Engineer: The target is a DUF2769 domain-containing protein from Nitrospirota, possibly just one domain of it: MKYDIESDILNKAINCNNNYSCLEGQGNCFCDAESHFDKSILFIKNPKMICNYYMSFGYSHICKCPVRMEIYYRYNK

The starting minibinder is: QNYLENVKILLEDDDIIIAEVDAEGVKIEDLKFLIDKVLEFEKALILFDPPYLEKVVEEVGKELELKGFKVKVKEEDLGSEDFVIHEVTKQ

In silico complex, binder last:
Amino acid sequence: MKYDIESDILNKAINCNNNYSCLEGQGNCFCDAESHFDKSILFIKNPKMICNYYMSFGYSHICKCPVRMEIYYRYNK
Amino acid sequence: QNYLENVKILLEDDDIIIAEVDAEGVKIEDLKFLIDKVLEFEKALILFDPPYLEKVVEEVGKELELKGFKVKVKEEDLGSEDFVIHEVTKQ
């Protein structure tokens, strides 16, 4: 695993249907992150796939996944 | 009620509400409904959809600050058209 994320955070992502593949730091669910709102919403660029945590918001793309957010916050990725 | 015609609630989740405002058509009652709704949550994302009526964007922000929220303005630049987003957190 490229990213080390605790199991209590992984368990918050109960709707993940990509087998936590973002932990490898690559693949379709690892979209480029731009910024976040209050550690709750991640603004992403060029979404590679539409997963269960994706939502469009105006012209913006947002990710609601707690695991992806934690990777962004801890690793600046 | 008719207060949702120009305010669209996109998501209500535990402590966050995400909404869009048709700034061109919105009326005082719609804005009061939106602000009252935001009070039920810890944080909000509110998008204001053009054409820009800067007065509407500014008044919503000021009213939310009076109600005890911190409001940060986030501009979305996507080509020649911009949206304005309020990032709202309870203080």
């Amino acid at each position: 695993m490229k990213y080390d994320i605790e199991s209590d955070i992984l368990n918050k992502a109960i709707n993940c249907n990509n087998n936590y593949s973002c932990l490898e730091g690559q693949g379709n669910c690892f979209c480029d992150a731009e910024s976040h709102f209050d550690k709750s919403i991640l603004f992403i660029k060029n979404p590679k796939m539409i997963c269960n945590y994706y939502m469009s918001f105006g012209y913006s793309h947002i990710c609601k996944c707690p695991v992806r957010m934690e990777i962004y916050y801890r690793y600046n990725k | 009620q008719n207060y949702l015609e120009n305010v669209k609630i996109l998501l209500e989740d535990d402590d966050i509400i995400i909404a869009e405002v048709d700034a061109e058509g919105v009326k005082i009652e719609d804005l009061k409904f939106l602000i009252d709704k935001v009070l039920e949550f810890e944080k909000a994302l509110i998008l204001f959809d053009p054409p820009y009526l800067e007065k509407v964007v500014e008044e919503v922000g000021k009213e939310l600050e009076l109600k005890g929220f911190k409001v940060k303005v986030k501009e979305e630049d996507l080509g020649s058209e911009d949206f304005v987003i309020h990032e709202v957190t309870k203080q």

Analyst: Every structure and binding effect here, however plausible, is computed rather than measured.

Engineer: The first variant puts valine in place of both Leu10 and Leu47, binder residues that lie against target Phe57. Does predicted binding improve?

Analyst: No, it declines, and the complex has no reliable pose. Shortening both side chains may leave Phe57 less covered, with nothing to compensate.

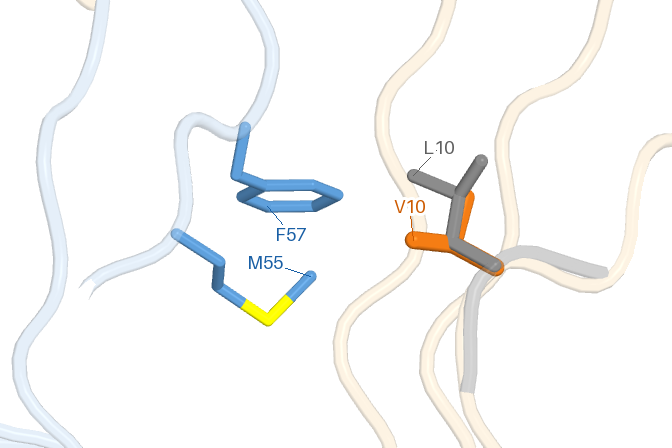
Valine in place of Leu10 near target Met55 and Phe57, with the old side chain gray, the new one orange and target residues blue. Each close-up shows one of several predicted models, with close polar atoms joined by dashes; the text counts only contacts that most of the models share.

Engineer: Next come aspartate in place of Glu20, which grazes target Phe57 and Gly58, and arginine in place of Lys43. That lysine packs on target Phe37 and Asp38, salt-bridges to Asp38 and hydrogen-bonds to Ser40. Does predicted recognition improve?

Analyst: No, it worsens, and the pose is uncertain. Arginine keeps the charge, but its broad tip may fit less well, or aspartate may be too short.

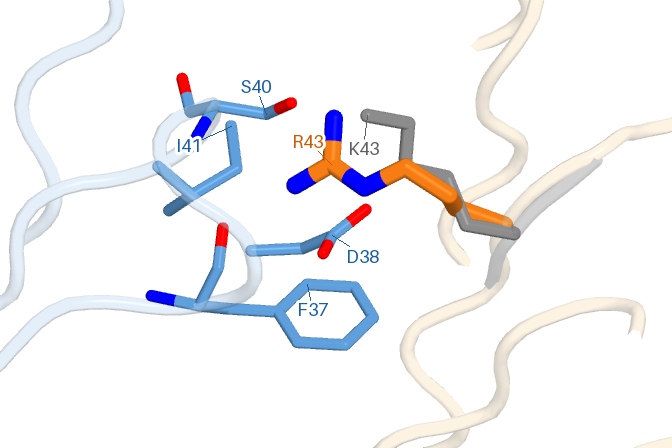
Arginine in place of Lys43, overlaid on the earlier pose, near target Phe37, Asp38 and Ser40.

Engineer: Take tyrosine in place of Glu5, serine in place of Leu45 and glutamate in place of Lys74. Glu5 has no steady contact, Leu45 touches target Phe37, Ile41, Phe43 and Phe57, and Lys74 meets target Ser35 and Phe43. Is predicted binding up, down or flat?

Analyst: Sharply down, with no dependable pose. A small polar serine amid four hydrophobic target residues is the likeliest culprit, though it isn't tested alone.

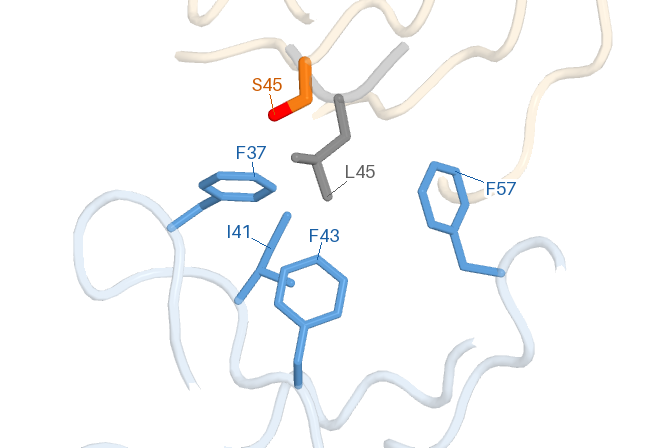
Serine in place of Leu45 among target Phe37, Ile41, Phe43 and Phe57.

Engineer: Does tyrosine in place of that same Leu45, with valine in place of Ile18, which touches target Met55 and Phe57, weaken or strengthen the modelled association?

Analyst: It weakens it greatly, leaving the placement unresolved. Tyrosine may crowd the hydrophobic patch, while valine offers less surface.

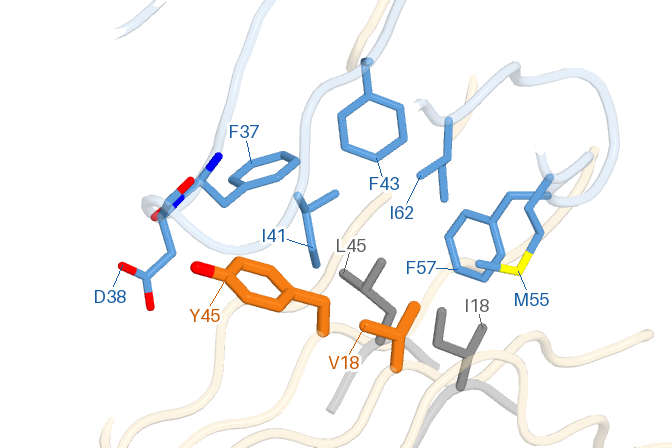
Tyrosine in place of Leu45 and valine in place of Ile18, near target Phe37, Phe43, Met55 and Phe57.

Engineer: Consider leucine in place of both Ile16, which rests on target Phe37 and Ile41, and Ile18. Is this variant predicted to bind more strongly?

Analyst: Yes, and it becomes the running best. Leu16 keeps both partners, Leu18 keeps only Met55, and Leu45 loses target Phe43. Those contacts don't explain the gain; leucine's branching may simply fit better.

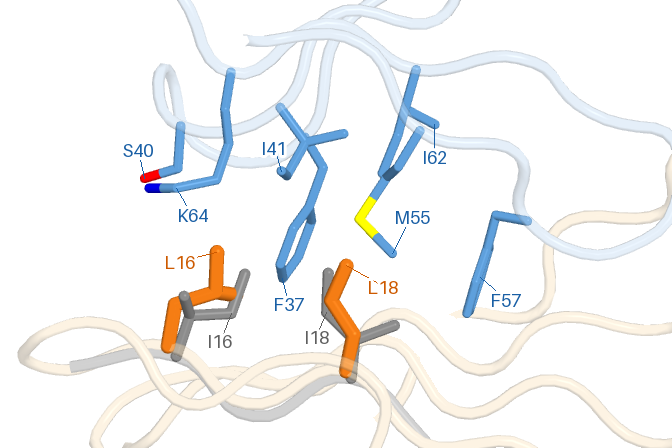
Leucine in place of Ile16 and Ile18, near target Phe37, Ile41, Met55 and Phe57.

Engineer: How does predicted affinity compare with proline in place of Leu47, on target Phe57, and methionine in place of Glu87, on target Phe37?

Analyst: It falls far short of the running best, with no convincing pose. Proline lacks a backbone amide hydrogen and may disrupt the binder's third strand.

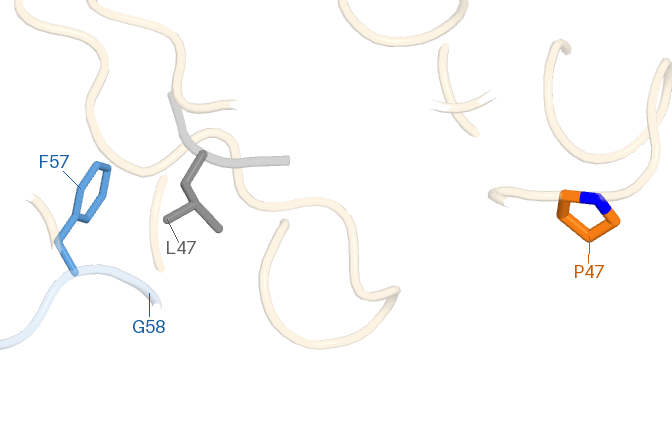
Proline in place of Leu47, overlaid on the earlier pose, near target Phe57 and Gly58.

Engineer: Does predicted binding improve with phenylalanine in place of Leu16, on target Phe37 and Ile41, and lysine in place of Glu76, currently without a steady partner?

Analyst: No, it declines. Phe16 keeps both contacts and Lys76 gains a salt bridge to target Glu34, so the loss isn't obvious from the contacts. The ring may be too bulky.

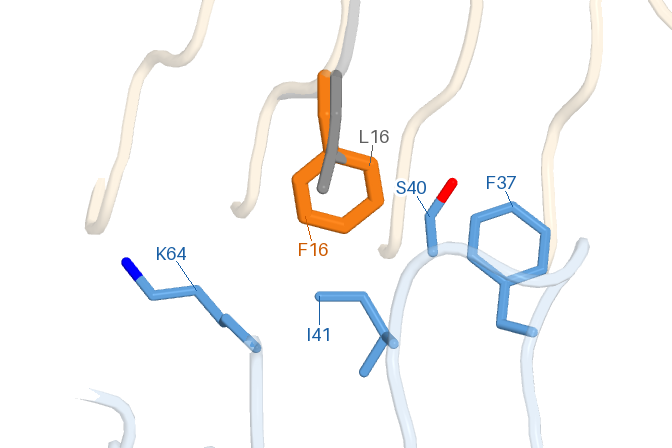
Phenylalanine in place of Leu16 beside target Phe37 and Ile41.

Engineer: Now leucine in place of Ala44, valine in place of Ile85 and isoleucine in place of Thr89. Ala44 grazes target Phe37, Thr89 packs on it, and Ile85 meets target Phe57. Does modelled recognition improve?

Analyst: No, it worsens considerably, and no pose is trustworthy. Leucine might strain the fold where alanine fits, but the three effects can't be separated.

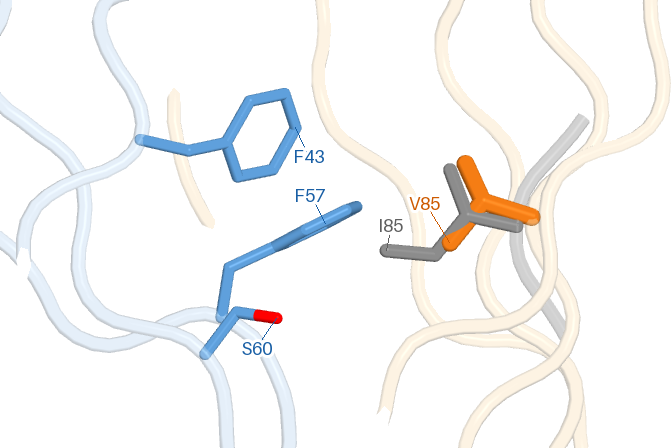
Valine in place of Ile85, overlaid on the earlier pose, near target Phe43 and Phe57.

Engineer: What about phenylalanine in place of Ala19, which skims target Phe57, and histidine in place of Lys43, the partner of target Phe37, Asp38 and Ser40: up, down or flat?

Analyst: Down, in the prediction. Phe19 adds no packing. His43 still touches Phe37 and hydrogen-bonds to Asp38, but the salt bridge and Ser40 bond vanish, probably because histidine is shorter and mostly neutral. Leu45 also loses target Ile41, and Thr89 loses Phe37.

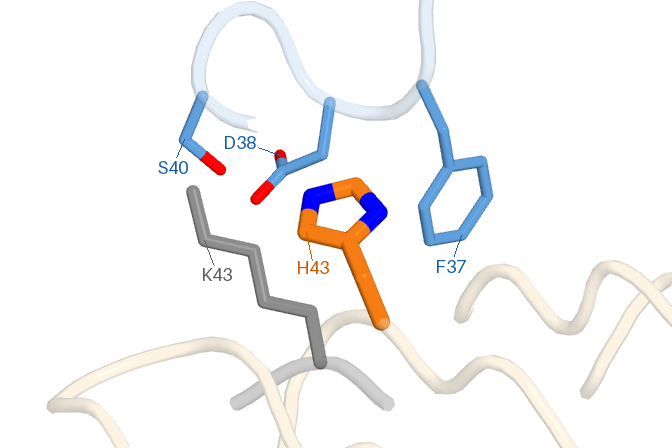
Histidine in place of Lys43 near target Phe37, Asp38 and Ser40.

Engineer: Does leucine in place of that Lys43, with arginine in place of Glu87, on target Phe37, weaken or strengthen the predicted association?

Analyst: It weakens it severely, with no settled pose. Leucine cannot bond to target Asp38 or Ser40, which plausibly contributes.

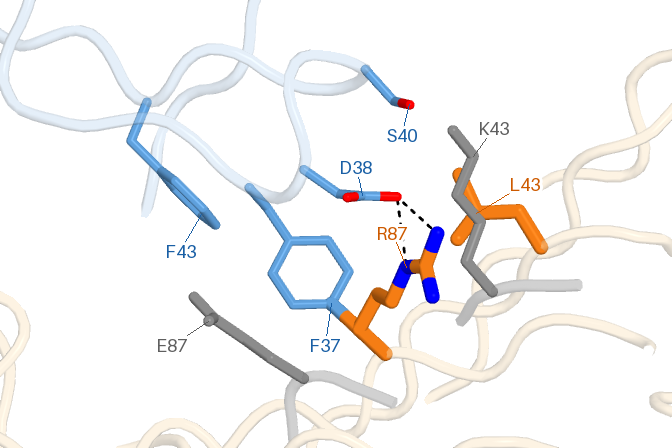
Leucine in place of Lys43 and arginine in place of Glu87, near target Phe37, Asp38 and Ser40.

Engineer: Another variant has lysine in place of Leu11, proline in place of Asp13 and tryptophan in place of Phe83. Leu11 brushes target Met55 and Lys64, Asp13 has no steady contact, and Phe83 lies on target Tyr59. Is stronger binding predicted?

Analyst: No, it appears much weaker, and the pose is doubtful. Proline could distort the first strand, or tryptophan could crowd Tyr59.

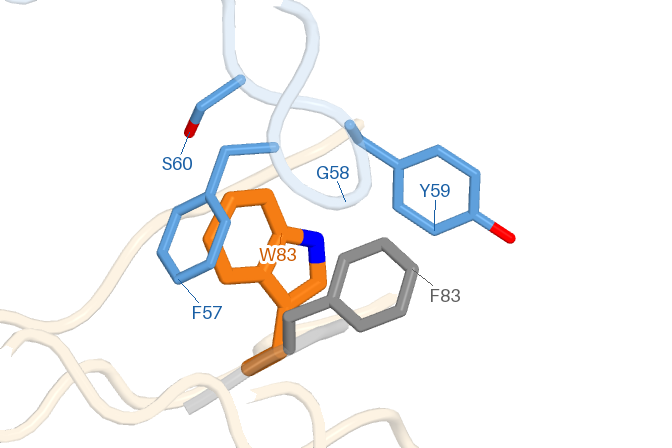
Tryptophan in place of Phe83 near target Gly58 and Tyr59.

Engineer: How does expected affinity compare with asparagine in place of Leu16, on target Phe37 and Ile41, and lysine in place of Glu87, also on Phe37?

Analyst: It falls well below the running best, without a credible pose. Polar asparagine probably suits those greasy partners poorly, though losing Glu87 may matter too.

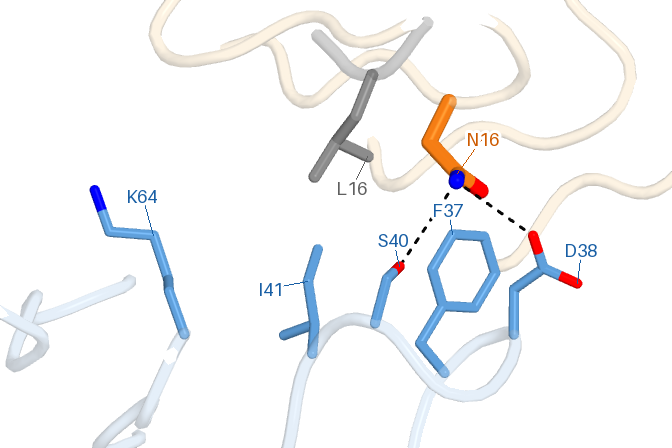
Asparagine in place of Leu16 beside target Phe37 and Ile41.

Engineer: Does predicted binding improve with methionine in place of Ile46 and glutamine in place of Glu81, which only skim target Phe57 and Tyr59, respectively?

Analyst: No, it is on a par, so the running best stays. Met46 remains marginal, Gln81 has no steady contact, and binder Asp82 picks up Tyr59. Both swapped positions seem peripheral.

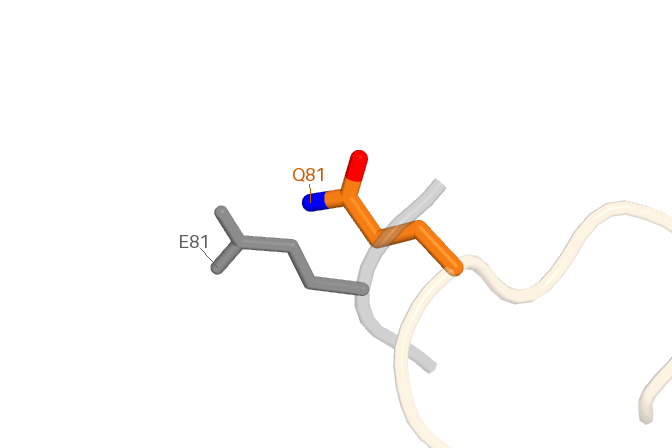
Glutamine in place of Glu81, with no target residue close enough to draw.

Engineer: Next are glycine in place of Leu78, a loop residue without steady contact, and isoleucine in place of Thr89, on target Phe37. Does computed recognition improve?

Analyst: Yes, and this becomes the running best. Ile89 packs on target Phe37 and Asp38, Gly78 grazes Tyr59, and binder Glu76 gains a hydrogen bond to the backbone of target Ser60. A larger hydrophobic side chain and a more flexible loop may both help. Ile89's earlier showing may reflect its companion swaps.

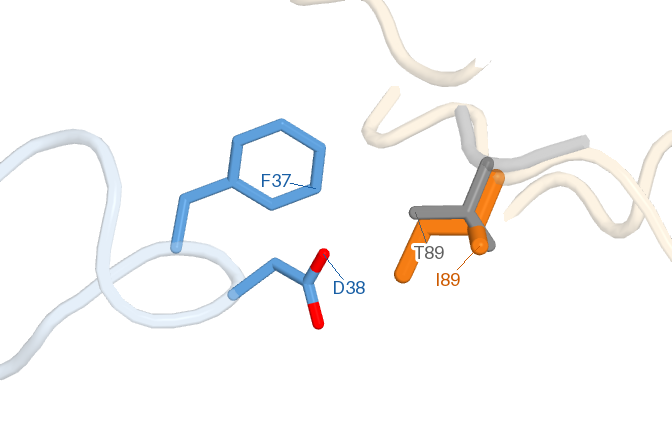
Isoleucine in place of Thr89 beside target Phe37 and Asp38.

Engineer: Take valine in place of Leu45, now on target Phe37, Ile41 and Phe57, and methionine in place of Leu47, on Phe57 and Gly58. Is the prediction up, down or flat?

Analyst: Steeply down. Met47 keeps its partners, but Val45 and Leu16 both lose target Ile41. Lys74 loses target Phe43, and Glu76 its bond to the Ser60 backbone. Valine seems too short to fill the patch.

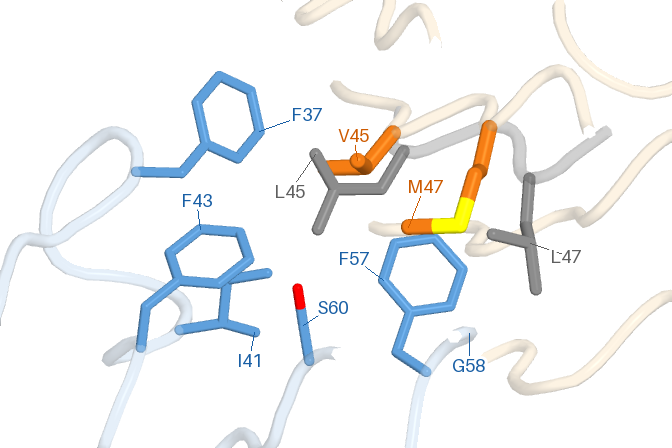
Valine in place of Leu45 and methionine in place of Leu47, near target Phe37, Ile41 and Phe57.

Engineer: Consider alanine in place of Leu18, proline in place of Ile46 and arginine in place of Glu76. Leu18 touches target Met55 and Phe57, Ile46 grazes Phe57, and Glu76 hydrogen-bonds to target Ser60. Does the modelled association weaken or strengthen?

Analyst: It weakens markedly, and the binder finds no clear placement. Lost packing, a kinked strand and disrupted hydrogen bonds are all plausible causes.

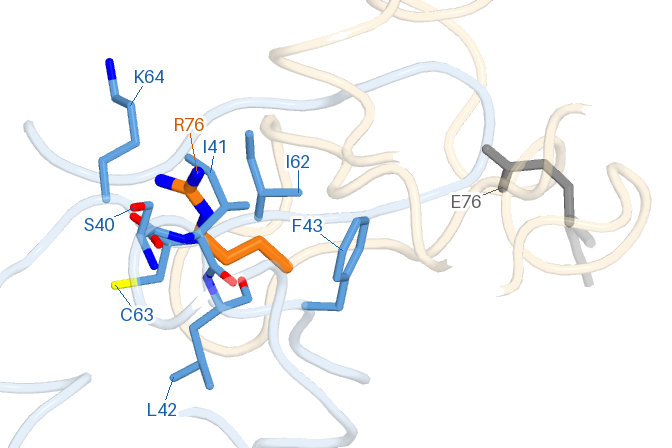
Arginine in place of Glu76, overlaid on the earlier pose, near target Phe43, Ile62 and Lys64.

Engineer: Is stronger binding predicted with alanine in place of Leu45, on target Phe37, Ile41 and Phe57, and tyrosine in place of Val88, which brushes Phe37?

Analyst: No, it appears weaker. Tyr88 stays marginal, and although Leu11 gains target Met55, positions 45 and 16 again lose Ile41, and Glu76 its Ser60 backbone bond. That repetition suggests leucine's reach matters at 45.

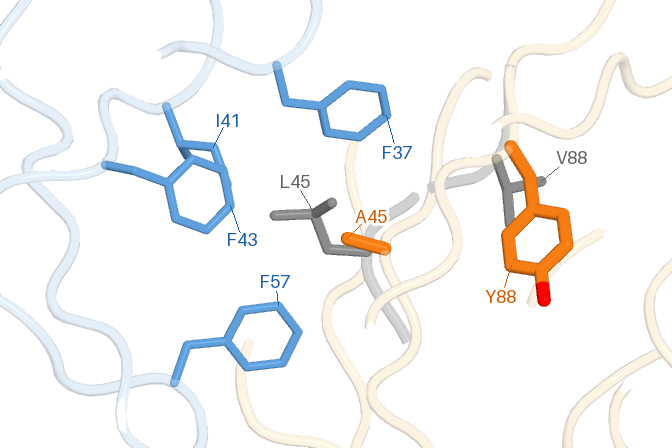
Alanine in place of Leu45 and tyrosine in place of Val88, near target Phe37, Ile41 and Phe57.

Engineer: How does predicted affinity compare with tyrosine in place of Asp77, which skims target Tyr59, and proline in place of Ser80, which has no steady contact?

Analyst: It closely matches the running best, which stays. Both new residues only graze Tyr59, while Glu76 adds packing on target Ser60. These loop positions appear tolerant.

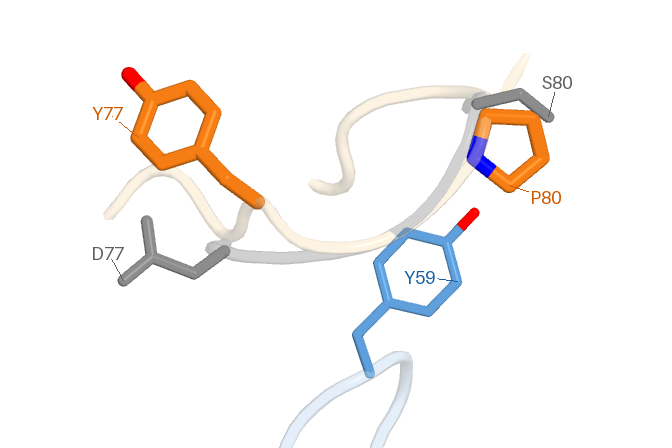
Tyrosine in place of Asp77 and proline in place of Ser80, near target Tyr59.

Engineer: Now valine in place of Leu10, serine in place of Leu47 and arginine in place of Ile85. All three touch target Phe57, with Leu10 also on Met55 and Leu47 on Gly58. Does predicted binding improve?

Analyst: Yes, and all three are kept. Val10 only grazes Met55, Ser47 retains Phe57, and Arg85 packs on target Phe43. Binder Glu20 now packs on Phe57 and hydrogen-bonds to the Gly58 backbone, and Asp49 bonds to target Tyr59. Leu18 loses Met55, Lys74 loses Phe43, and Glu76 its bond to the Ser60 backbone. Smaller side chains may let the binder resettle and form the new bonds, though no swap earns the credit alone.

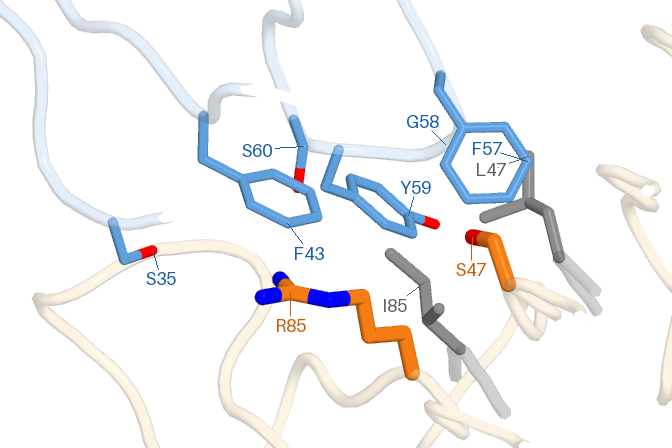
Serine in place of Leu47 and arginine in place of Ile85, near target Phe43, Phe57, Gly58 and Tyr59.

Engineer: Which design is best overall?

Analyst: That one, predicted to bind far better than the start, with a confidently modelled interface: QNYLENVKIVLEDDDLILAEVDAEGVKIEDLKFLIDKVLEFEKALISFDPPYLEKVVEEVGKELELKGFKVKVKEEDGGSEDFVRHEVIKQ

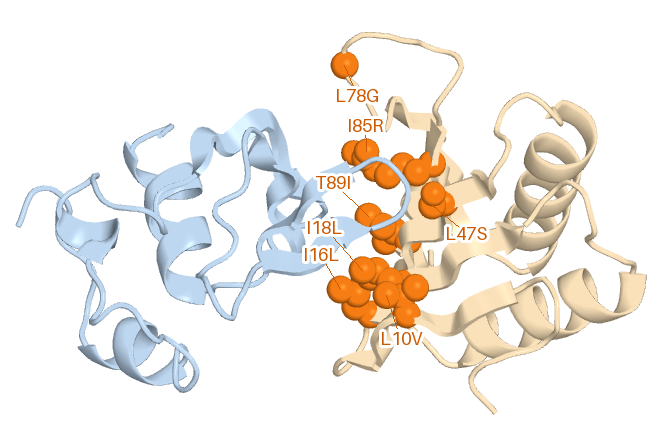
The final complex, with the target pale blue, the binder pale orange and side chains that differ from the start as orange spheres.

Engineer: What does this target want from a binder?

Analyst: The predictions favor medium-sized aliphatic side chains over target Phe37, Ile41, Phe43 and Phe57: binder Leu45 at the center, with Leu16, Leu18 and Ile89 around it. Lys43 supplies a long, positive side chain for target Asp38 and Ser40, while the stems of Glu87 and Arg85 cover target Phe37 and Phe43. At the other edge, a small Ser47 accompanies hydrogen bonds from Glu20 and Asp49 to target Gly58 and Tyr59, and binder Pro51, Glu76 and Phe83 surround that tyrosine.

They disfavor shrinking or enlarging Leu45, replacing Lys43 or Glu87, aromatic or polar residues at 16, and proline in strands, although each of those swaps comes paired with others.